# Tuning a nanobody against a bacterial tyrosine phosphatase

The target was a protein-tyrosine-phosphatase from Burkholderiales: MKQASSKLLVVCTANICRSPMAEAVLRKQIATRGLRTEVSSAGVHAQPDQPAHPLSIEVVAQAGVADLSTHRSRPLSPLLLRNSDIVLCMEHAHRDEIVARAPEAAGRVRLLGHWLGTEIVDPVNGSIGEFVECLKLMSECIDQWLTRLTRQGLLQ

The starting binder was a 122-residue nanobody: QVQLQESGGGLVQAGGSLRLSCAVSGSIASRFFVGWYRQAPGKQREFVASISLIGYSKYRDSVKGRFTISRDNAKNTVYLQMNSLKPEDTAVYYCNAERLVYSGKIKVYNYWGQGTQVTVSS

Backbone model:
């Protein structure tokens, strides 16, 4: 039986600042590692069809990771959640809300910052420096996740 | 080689104005986020203002409305126009340039100027 690629979903509040950047970094690192894993993003309280934050677009482009100018936000849906093998969120509050909506998903909803023992603080009201540090931290967290999931045979 | 050339500091009376300049040199100078920080004697270095490549700016609350950061991309120079100066603004002002690079990880490179003294007399 041929197994489909694993599917990762990254979730923040609005799908404007953090999860679009995390999705971009995941895609870049997945491609760099030669993996076929699929990535998407959503927000627990997102309005649909909003652009990424201008500073999220700028720092991701400046780093040479991706062009987020076409990103459009979307709310987390039961379908997205059901179709994901692993859900990575930014804060404990995100995890609690996802699990409250879908208790059956509890075992596959994890913090992006789990391996570094941290949450990913929303940079929305910060300067460029907060967006830069947010992007750097998420990149480190993603490196840990992809390394560990690959070694466990959970990604391909 | 990346170099930062700061200028425009000096002594000024309270209520006066100064304009600081930070020229970023090198072939990739247009790729840097630029900001101003300051450090008063006996205090920690603190954020003052920053400007993105596309002109998005952010200010420390205590300077908002008095200071304006701007960028001339043709000259790769960032300016800090400081109006309505107060004695509390007395500090060494530092230009900071940040560059992000992806090379398997996101790496952040920071470059600092030597600082320029701003002294506001009462």
């Amino acid at each position: 039986m041929k197994q489909a690629s694993s599917k990762l979903l990254v979730v923040c509040t609005a799908n404007i600042c953090r999860s679009p950047m995390a999705e971009a970094v995941l895609r870049k690192q997945i491609a760099t590692r030669g993996l076929r894993t699929e990535v998407s993003s959503a927000g627990v309280h997102a309005q649909p069809d909003q652009p990424a934050h201008p500073l999220s677009i700028e720092v991701v482009a400046q780093a040479g990771v991706a062009d987020l100018s076409t990103h459009r936000s979307r709310p987390l849906s039961p379908l997205l959640l059901r179709n994901s093998d692993i859900v990575l969120c930014m804060e404990h509050a995100h995890r609690d809300e996802i699990v409250a909506r879908a208790p059956e998903a509890a075992g596959r909803v994890r913090l992006l910052g789990h391996w570094l023992g941290t949450e990913i603080v929303d940079p929305v009201n910060g300067s460029i420096g907060e967006f830069v540090e947010c992007l750097k931290l998420m990149s480190e967290c993603i490196d840990q996740w992809l390394t560990r999931l690959t070694r466990q045979g959970l990604l391909q | 080689q990346v170099q930062l050339q700061e200028s425009g500091g000096g002594l000024v009376q309270a209520g006066g104005s100064l304009r600081l300049s930070c020229a970023v040199s090198g072939s990739i100078a247009s790729r840097f986020f630029v900001g101003w920080y300051r450090q008063a004697p006996g205090k920690q270095r603190e954020f003052v203002a920053s400007i993105s490549l596309i002109g998005y700016s952010k200010y420390r609350d205590s300077v908002k409305g008095r200071f304006t950061i701007s960028r001339d991309n043709a000259k790769n120079t960032v300016y800090l126009q400081m109006n309505s100066l107060k004695p509390e603004d007395t500090a060494v002002y530092y230009c900071n340039a940040e560059r992000l690079v992806y090379s398997g990880k996101i790496k952040v490179y920071n470059y600092w100027g030597q600082g320029t003294q701003v002294t506001v007399s009462s």

Residues are numbered sequentially along each chain, not by an antibody scheme. Every structure and binding outcome here was computed, and none was measured.

The site was mostly helical. Target L55, E58, V59, Q62 and A63 formed one stretch, and target I128 through D143 another, preceded by a loop at N125 to S127. The nanobody met them mainly with its three binding loops. CDR1 laid F33 across both stretches, CDR2 hydrogen-bonded to target E58, and CDR3 supplied L100, Y102, I106 and V108.

Each mutant carried one change and was compared with the baseline, the best design so far, which at first was the starting nanobody.

## CDR3 between the helices

Predicted binding of the target after L100->M deteriorated. The binder's leucine had rested against target Q62, A63 and V132. Methionine kept those neighbors and also reached V59 and L135, but contacts shifted elsewhere: binder L53 and Y56 gained some, while I54, K58 and V108 lost some. The longer, more flexible side chain may have extended its reach at the expense of the surrounding fit.

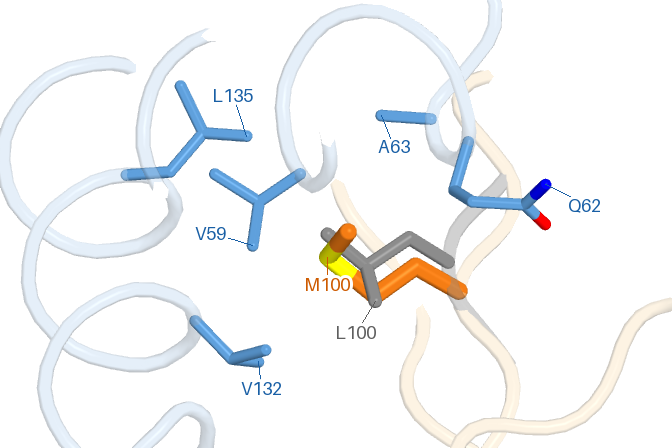
L100->M beside target V59, Q62, A63, V132 and L135, with the old side chain gray, the new one orange and target residues blue. Here and below, any dashes link polar atoms that lie close in one sampled model; a bond that most other predictions lack is treated as absent in the text.

## Around target E58

With S52->I in CDR2, predicted binding went down sharply. Serine had hydrogen-bonded to target E58, and the mutant could not be placed reliably on the target. Isoleucine has no hydroxyl to offer, and it probably crowded the carboxylate as well.

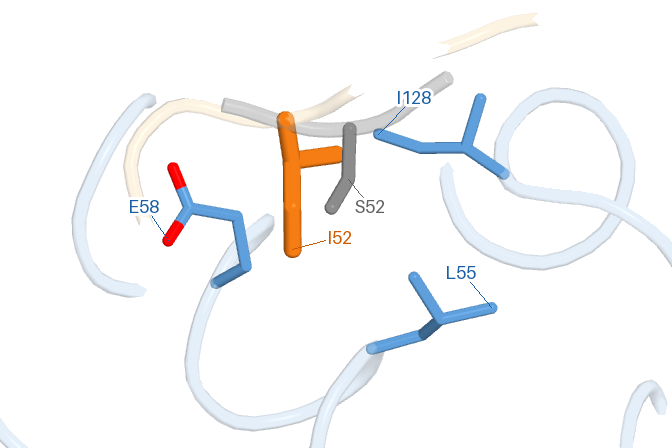
S52->I with target L55, E58 and I128.

Modelled binding under S52->H was badly impaired. Histidine can donate a hydrogen bond, yet no dependable complex emerged when it replaced the serine. Polarity alone was apparently insufficient beside target E58, perhaps because the ring needed too much room.

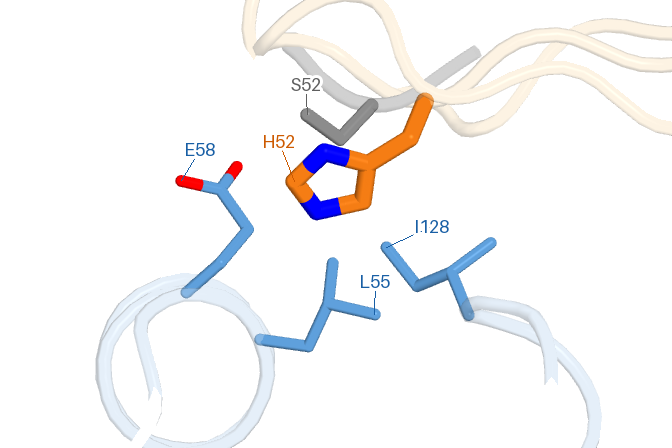
S52->H with target L55, E58 and I128.

The mutant F33->R, in CDR1, had greatly diminished predicted binding. Phenylalanine had covered target E58, V59, Q62, I128 and V132, whereas arginine left the binder's placement uncertain. Arginine might seem a natural partner for E58, but much of this patch was hydrophobic and probably better suited to an aromatic ring.

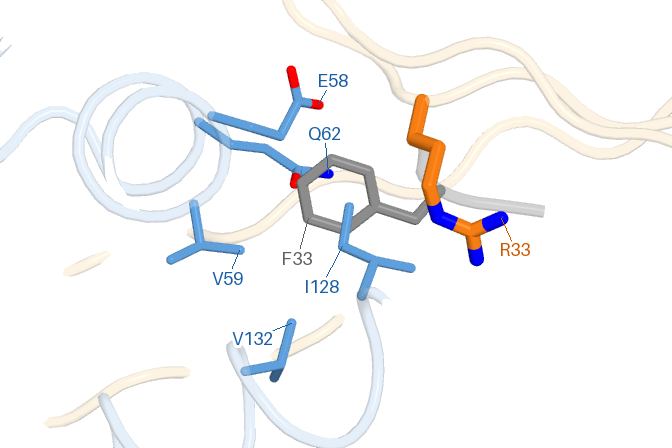
F33->R with target E58, V59, Q62, I128 and V132.

## The tip of CDR3

With K105->A, the modelled complex seemed more loosely bound. Lysine had only grazed target S139 and D143, and alanine brushed S139 alone. Binder F47, K58 and V108 also lost contacts. Removing a positive charge near an acidic surface may have mattered, as may shortening the side chain.

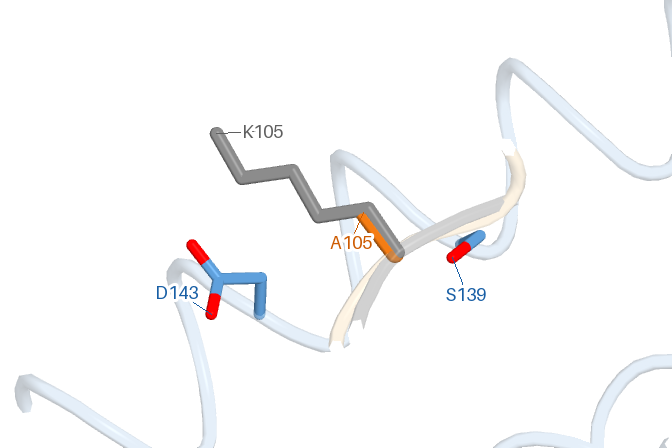
K105->A with target S139 and D143.

After G104->S, the binder's predicted hold on the target deteriorated. Both residues made only glancing contact with target Q29, so the contacts did not explain the result. Possibly the loop relied on glycine's backbone freedom.

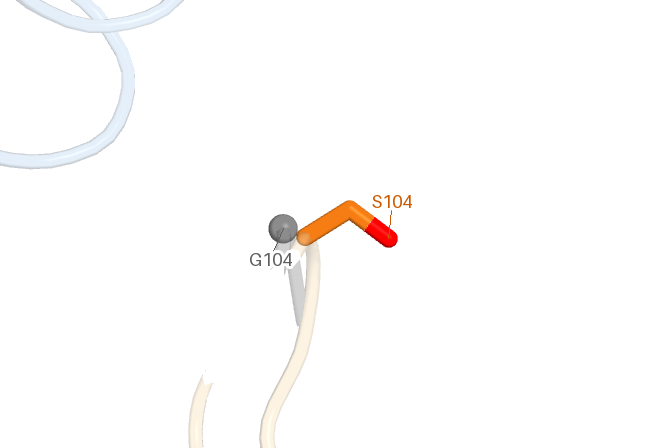
G104->S, with no target residue close enough to be drawn.

## Along the helix from target L55 to A63

With Y56->L in CDR2, predicted binding stayed about where it was. Tyrosine had leaned on target H53 and L55, while leucine met target P54 and L55. Either side chain seemed able to cover L55, suggesting that the ring was dispensable. The baseline kept tyrosine.

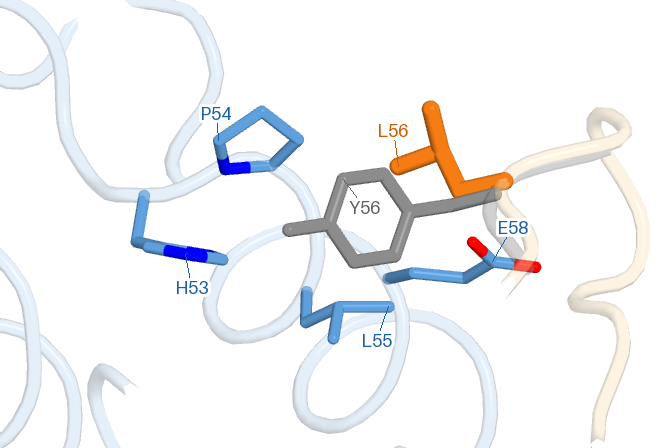
Y56->L with target H53, P54, L55 and E58.

Under the binder change I54->P, computed binding was severely impaired. Isoleucine had both rested against target E58 and hydrogen-bonded to it through the backbone. With proline, no trustworthy arrangement emerged. Proline lacks a backbone NH and restricts loop shape, either of which could have disrupted that grip.

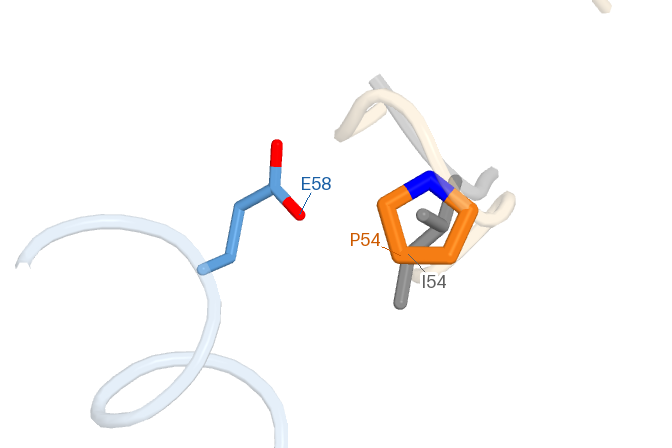
Binder I54->P with target E58.

The CDR3 mutant L100->F showed much diminished predicted binding. Leucine had fitted against target Q62, A63 and V132, but the phenylalanine version could not be positioned with confidence. Together with the methionine result, this suggested a space that suited leucine's shape and resisted longer or bulkier groups.

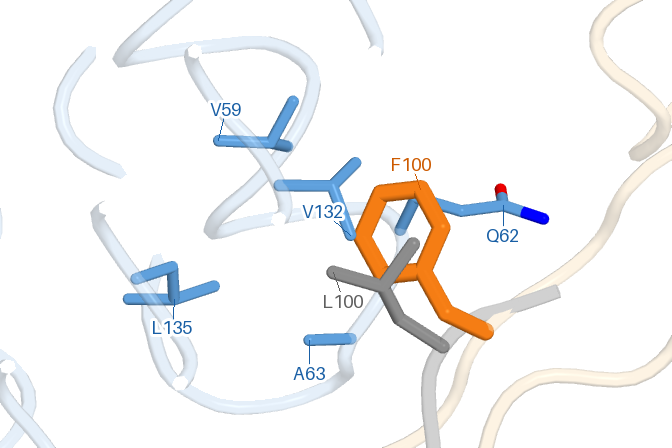
L100->F with target V59, Q62, A63, V132 and L135.

With binder L53->V, the complex was predicted to be more loosely bound. Leucine's backbone had hydrogen-bonded to target E58, and the mutant's placement was uncertain. Valine branches right next to the backbone, which may have disturbed the geometry of that bond.

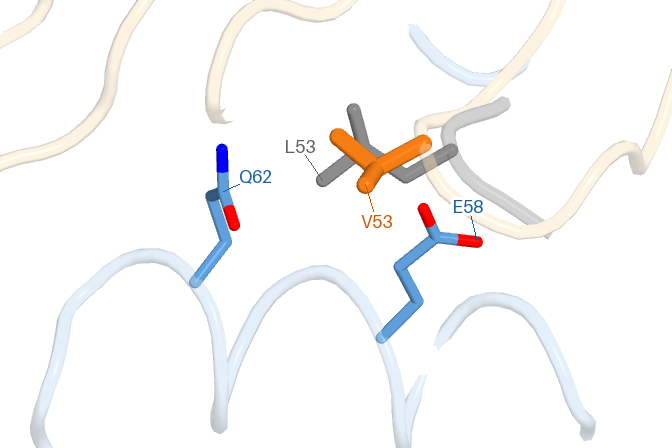
Binder L53->V with target E58 and Q62.

Expected binding after S52->N deteriorated steeply. Asparagine is polar and only modestly larger than serine, yet it gave no reliable complex in place of the one where serine bonded to target E58. Like isoleucine and histidine, it may simply have been too big.

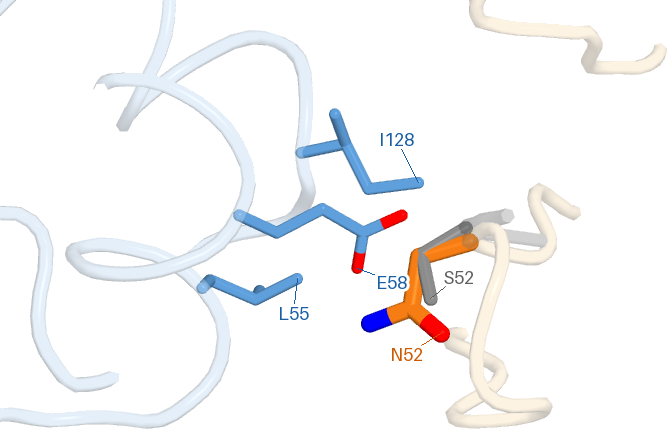
S52->N, laid onto the earlier design's pose, with target L55, E58 and I128.

With binder L53->F, predicted binding went down. The backbone hydrogen bond to target E58 survived, and binder L100 gained contact with target V59. However, binder I106 lost its packing against target S139, as did binder V108 against target K136. A larger group in CDR2 may have altered how CDR3 sat.

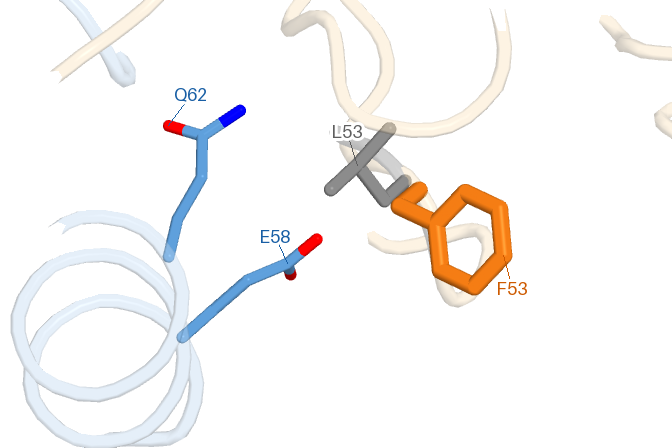
Binder L53->F with target E58 and Q62.

## CDR3 along the helix from target I128 to D143

Predicted binding under I106->V was greatly improved, and this mutant became the baseline. Isoleucine had lain against target L135, K136 and S139. Valine, one carbon smaller, kept L135, S139 and the backbone hydrogen bond to S139, while trading K136 for target A63.

Elsewhere, binder L53 gained contact with target Q62 and binder L100 with target V59, although binder R31 lost its backbone hydrogen bond to Q62. The smaller side chain plausibly let the nanobody settle more snugly across both helical stretches.

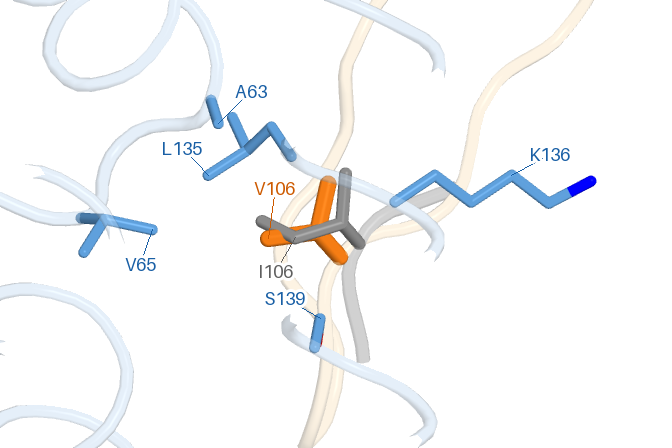
I106->V with target A63, V65, L135, K136 and S139.

The mutant E98->R had enhanced predicted binding, and the change joined V106 in the baseline. The binder's glutamate had sat near target E133, putting like charges close together. Arginine removed that pairing and rested against target V132. Relief of repulsion and the added packing could both have helped, and this mutant did not separate them.

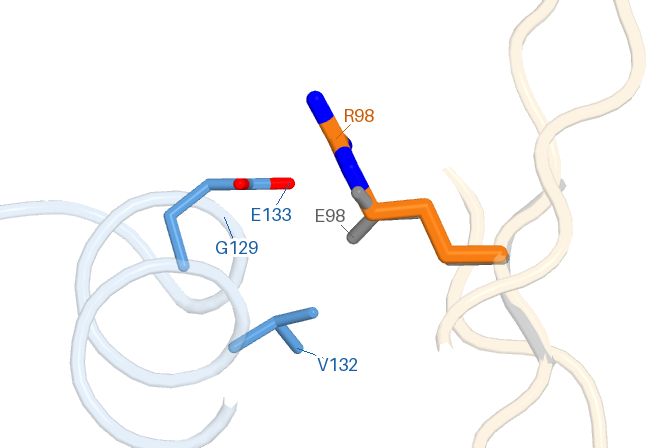
E98->R with target G129, V132 and E133.

With K105->T, the modelled complex seemed about as tightly bound as before. In this baseline, lysine formed a salt bridge with target E140 and lay against D143. Threonine gave up the bridge and contacted target S139 and D143.

Binder G104 also gained a backbone hydrogen bond to target Q29, and binder V106 reached target K136, while binder Y102 lost its hydrogen bond to target T32. These exchanges may have balanced out. A positive charge at 105 therefore looked optional in this background, though the baseline kept lysine.

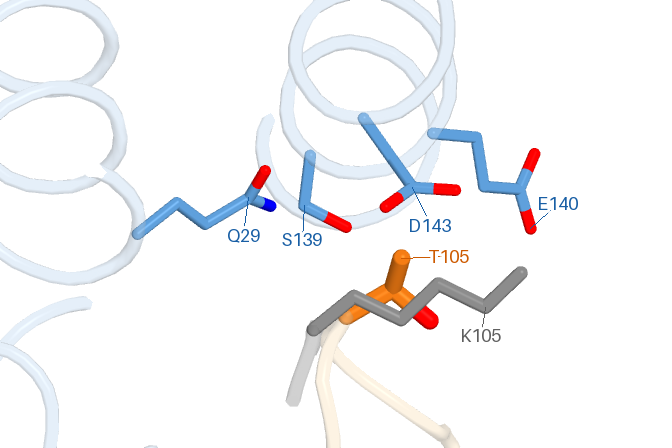
K105->T with target Q29, S139, E140 and D143.

## The target loop at N125 to S127

Predicted binding after K58->D, in CDR2, deteriorated sharply. Lysine had hydrogen-bonded to the backbone of target N125 and lain along G126 and S127. Aspartate found no lasting contact, and the binder shifted. Binder F33 lost touch with target I128, framework F47 with target S127, and binder K105 with target D143. Short and negatively charged, aspartate probably could not replace lysine's reach or its hydrogen-bond donor. The change was dropped.

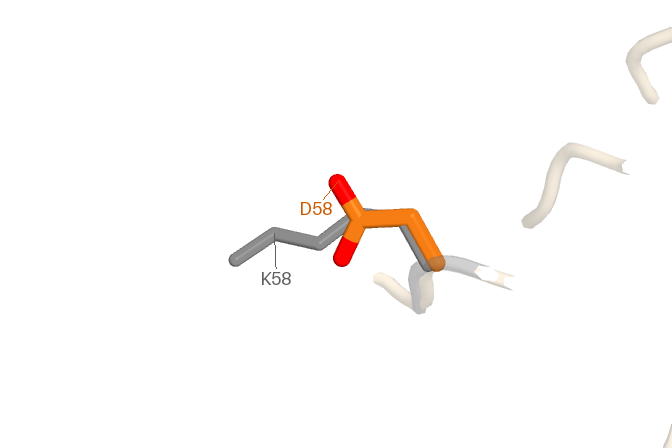
K58->D, with the old binder laid onto the new pose and no target residue close enough to be drawn.

## The whole interface

The best design carried I106->V and E98->R. It had a confidently modelled interface and was predicted to bind far better than the starting nanobody.

Its sequence was: QVQLQESGGGLVQAGGSLRLSCAVSGSIASRFFVGWYRQAPGKQREFVASISLIGYSKYRDSVKGRFTISRDNAKNTVYLQMNSLKPEDTAVYYCNARRLVYSGKVKVYNYWGQGTQVTVSS

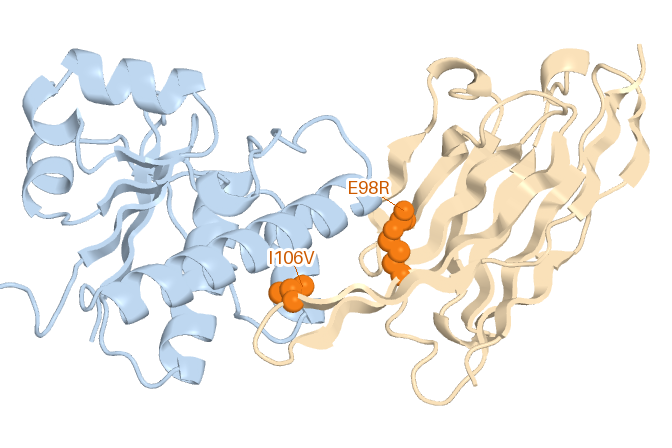
The final complex, with the target pale blue, the binder pale orange and the side chains from I106->V and E98->R as orange spheres.

Against this target, the predictions favored a close hydrogen-bonding grip on E58, supplied by the binder's small S52 and the backbones of L53 and I54. They also favored aromatic F33 over the hydrophobic patch at target V59, I128 and V132, and the long donor side chain of binder K58 reaching the target's N125 backbone.

In CDR3, they favored moderately sized hydrophobic residues, leucine at 100 and valine at 106, along with glycine at 104 and arginine at 98 near target E133. Binder F47, Y102 and V108 also carried contacts, but no alternatives were tried. There was some latitude at binder 56, where leucine matched tyrosine, and at 105, where threonine matched lysine, although alanine had fared worse in the starting background.

The binder changes that the predictions disfavored most were larger residues at 52, proline at 54, arginine at 33, aspartate at 58 and phenylalanine at 100. Valine or phenylalanine at 53, methionine at 100 and serine at 104 cost less, but were also best avoided.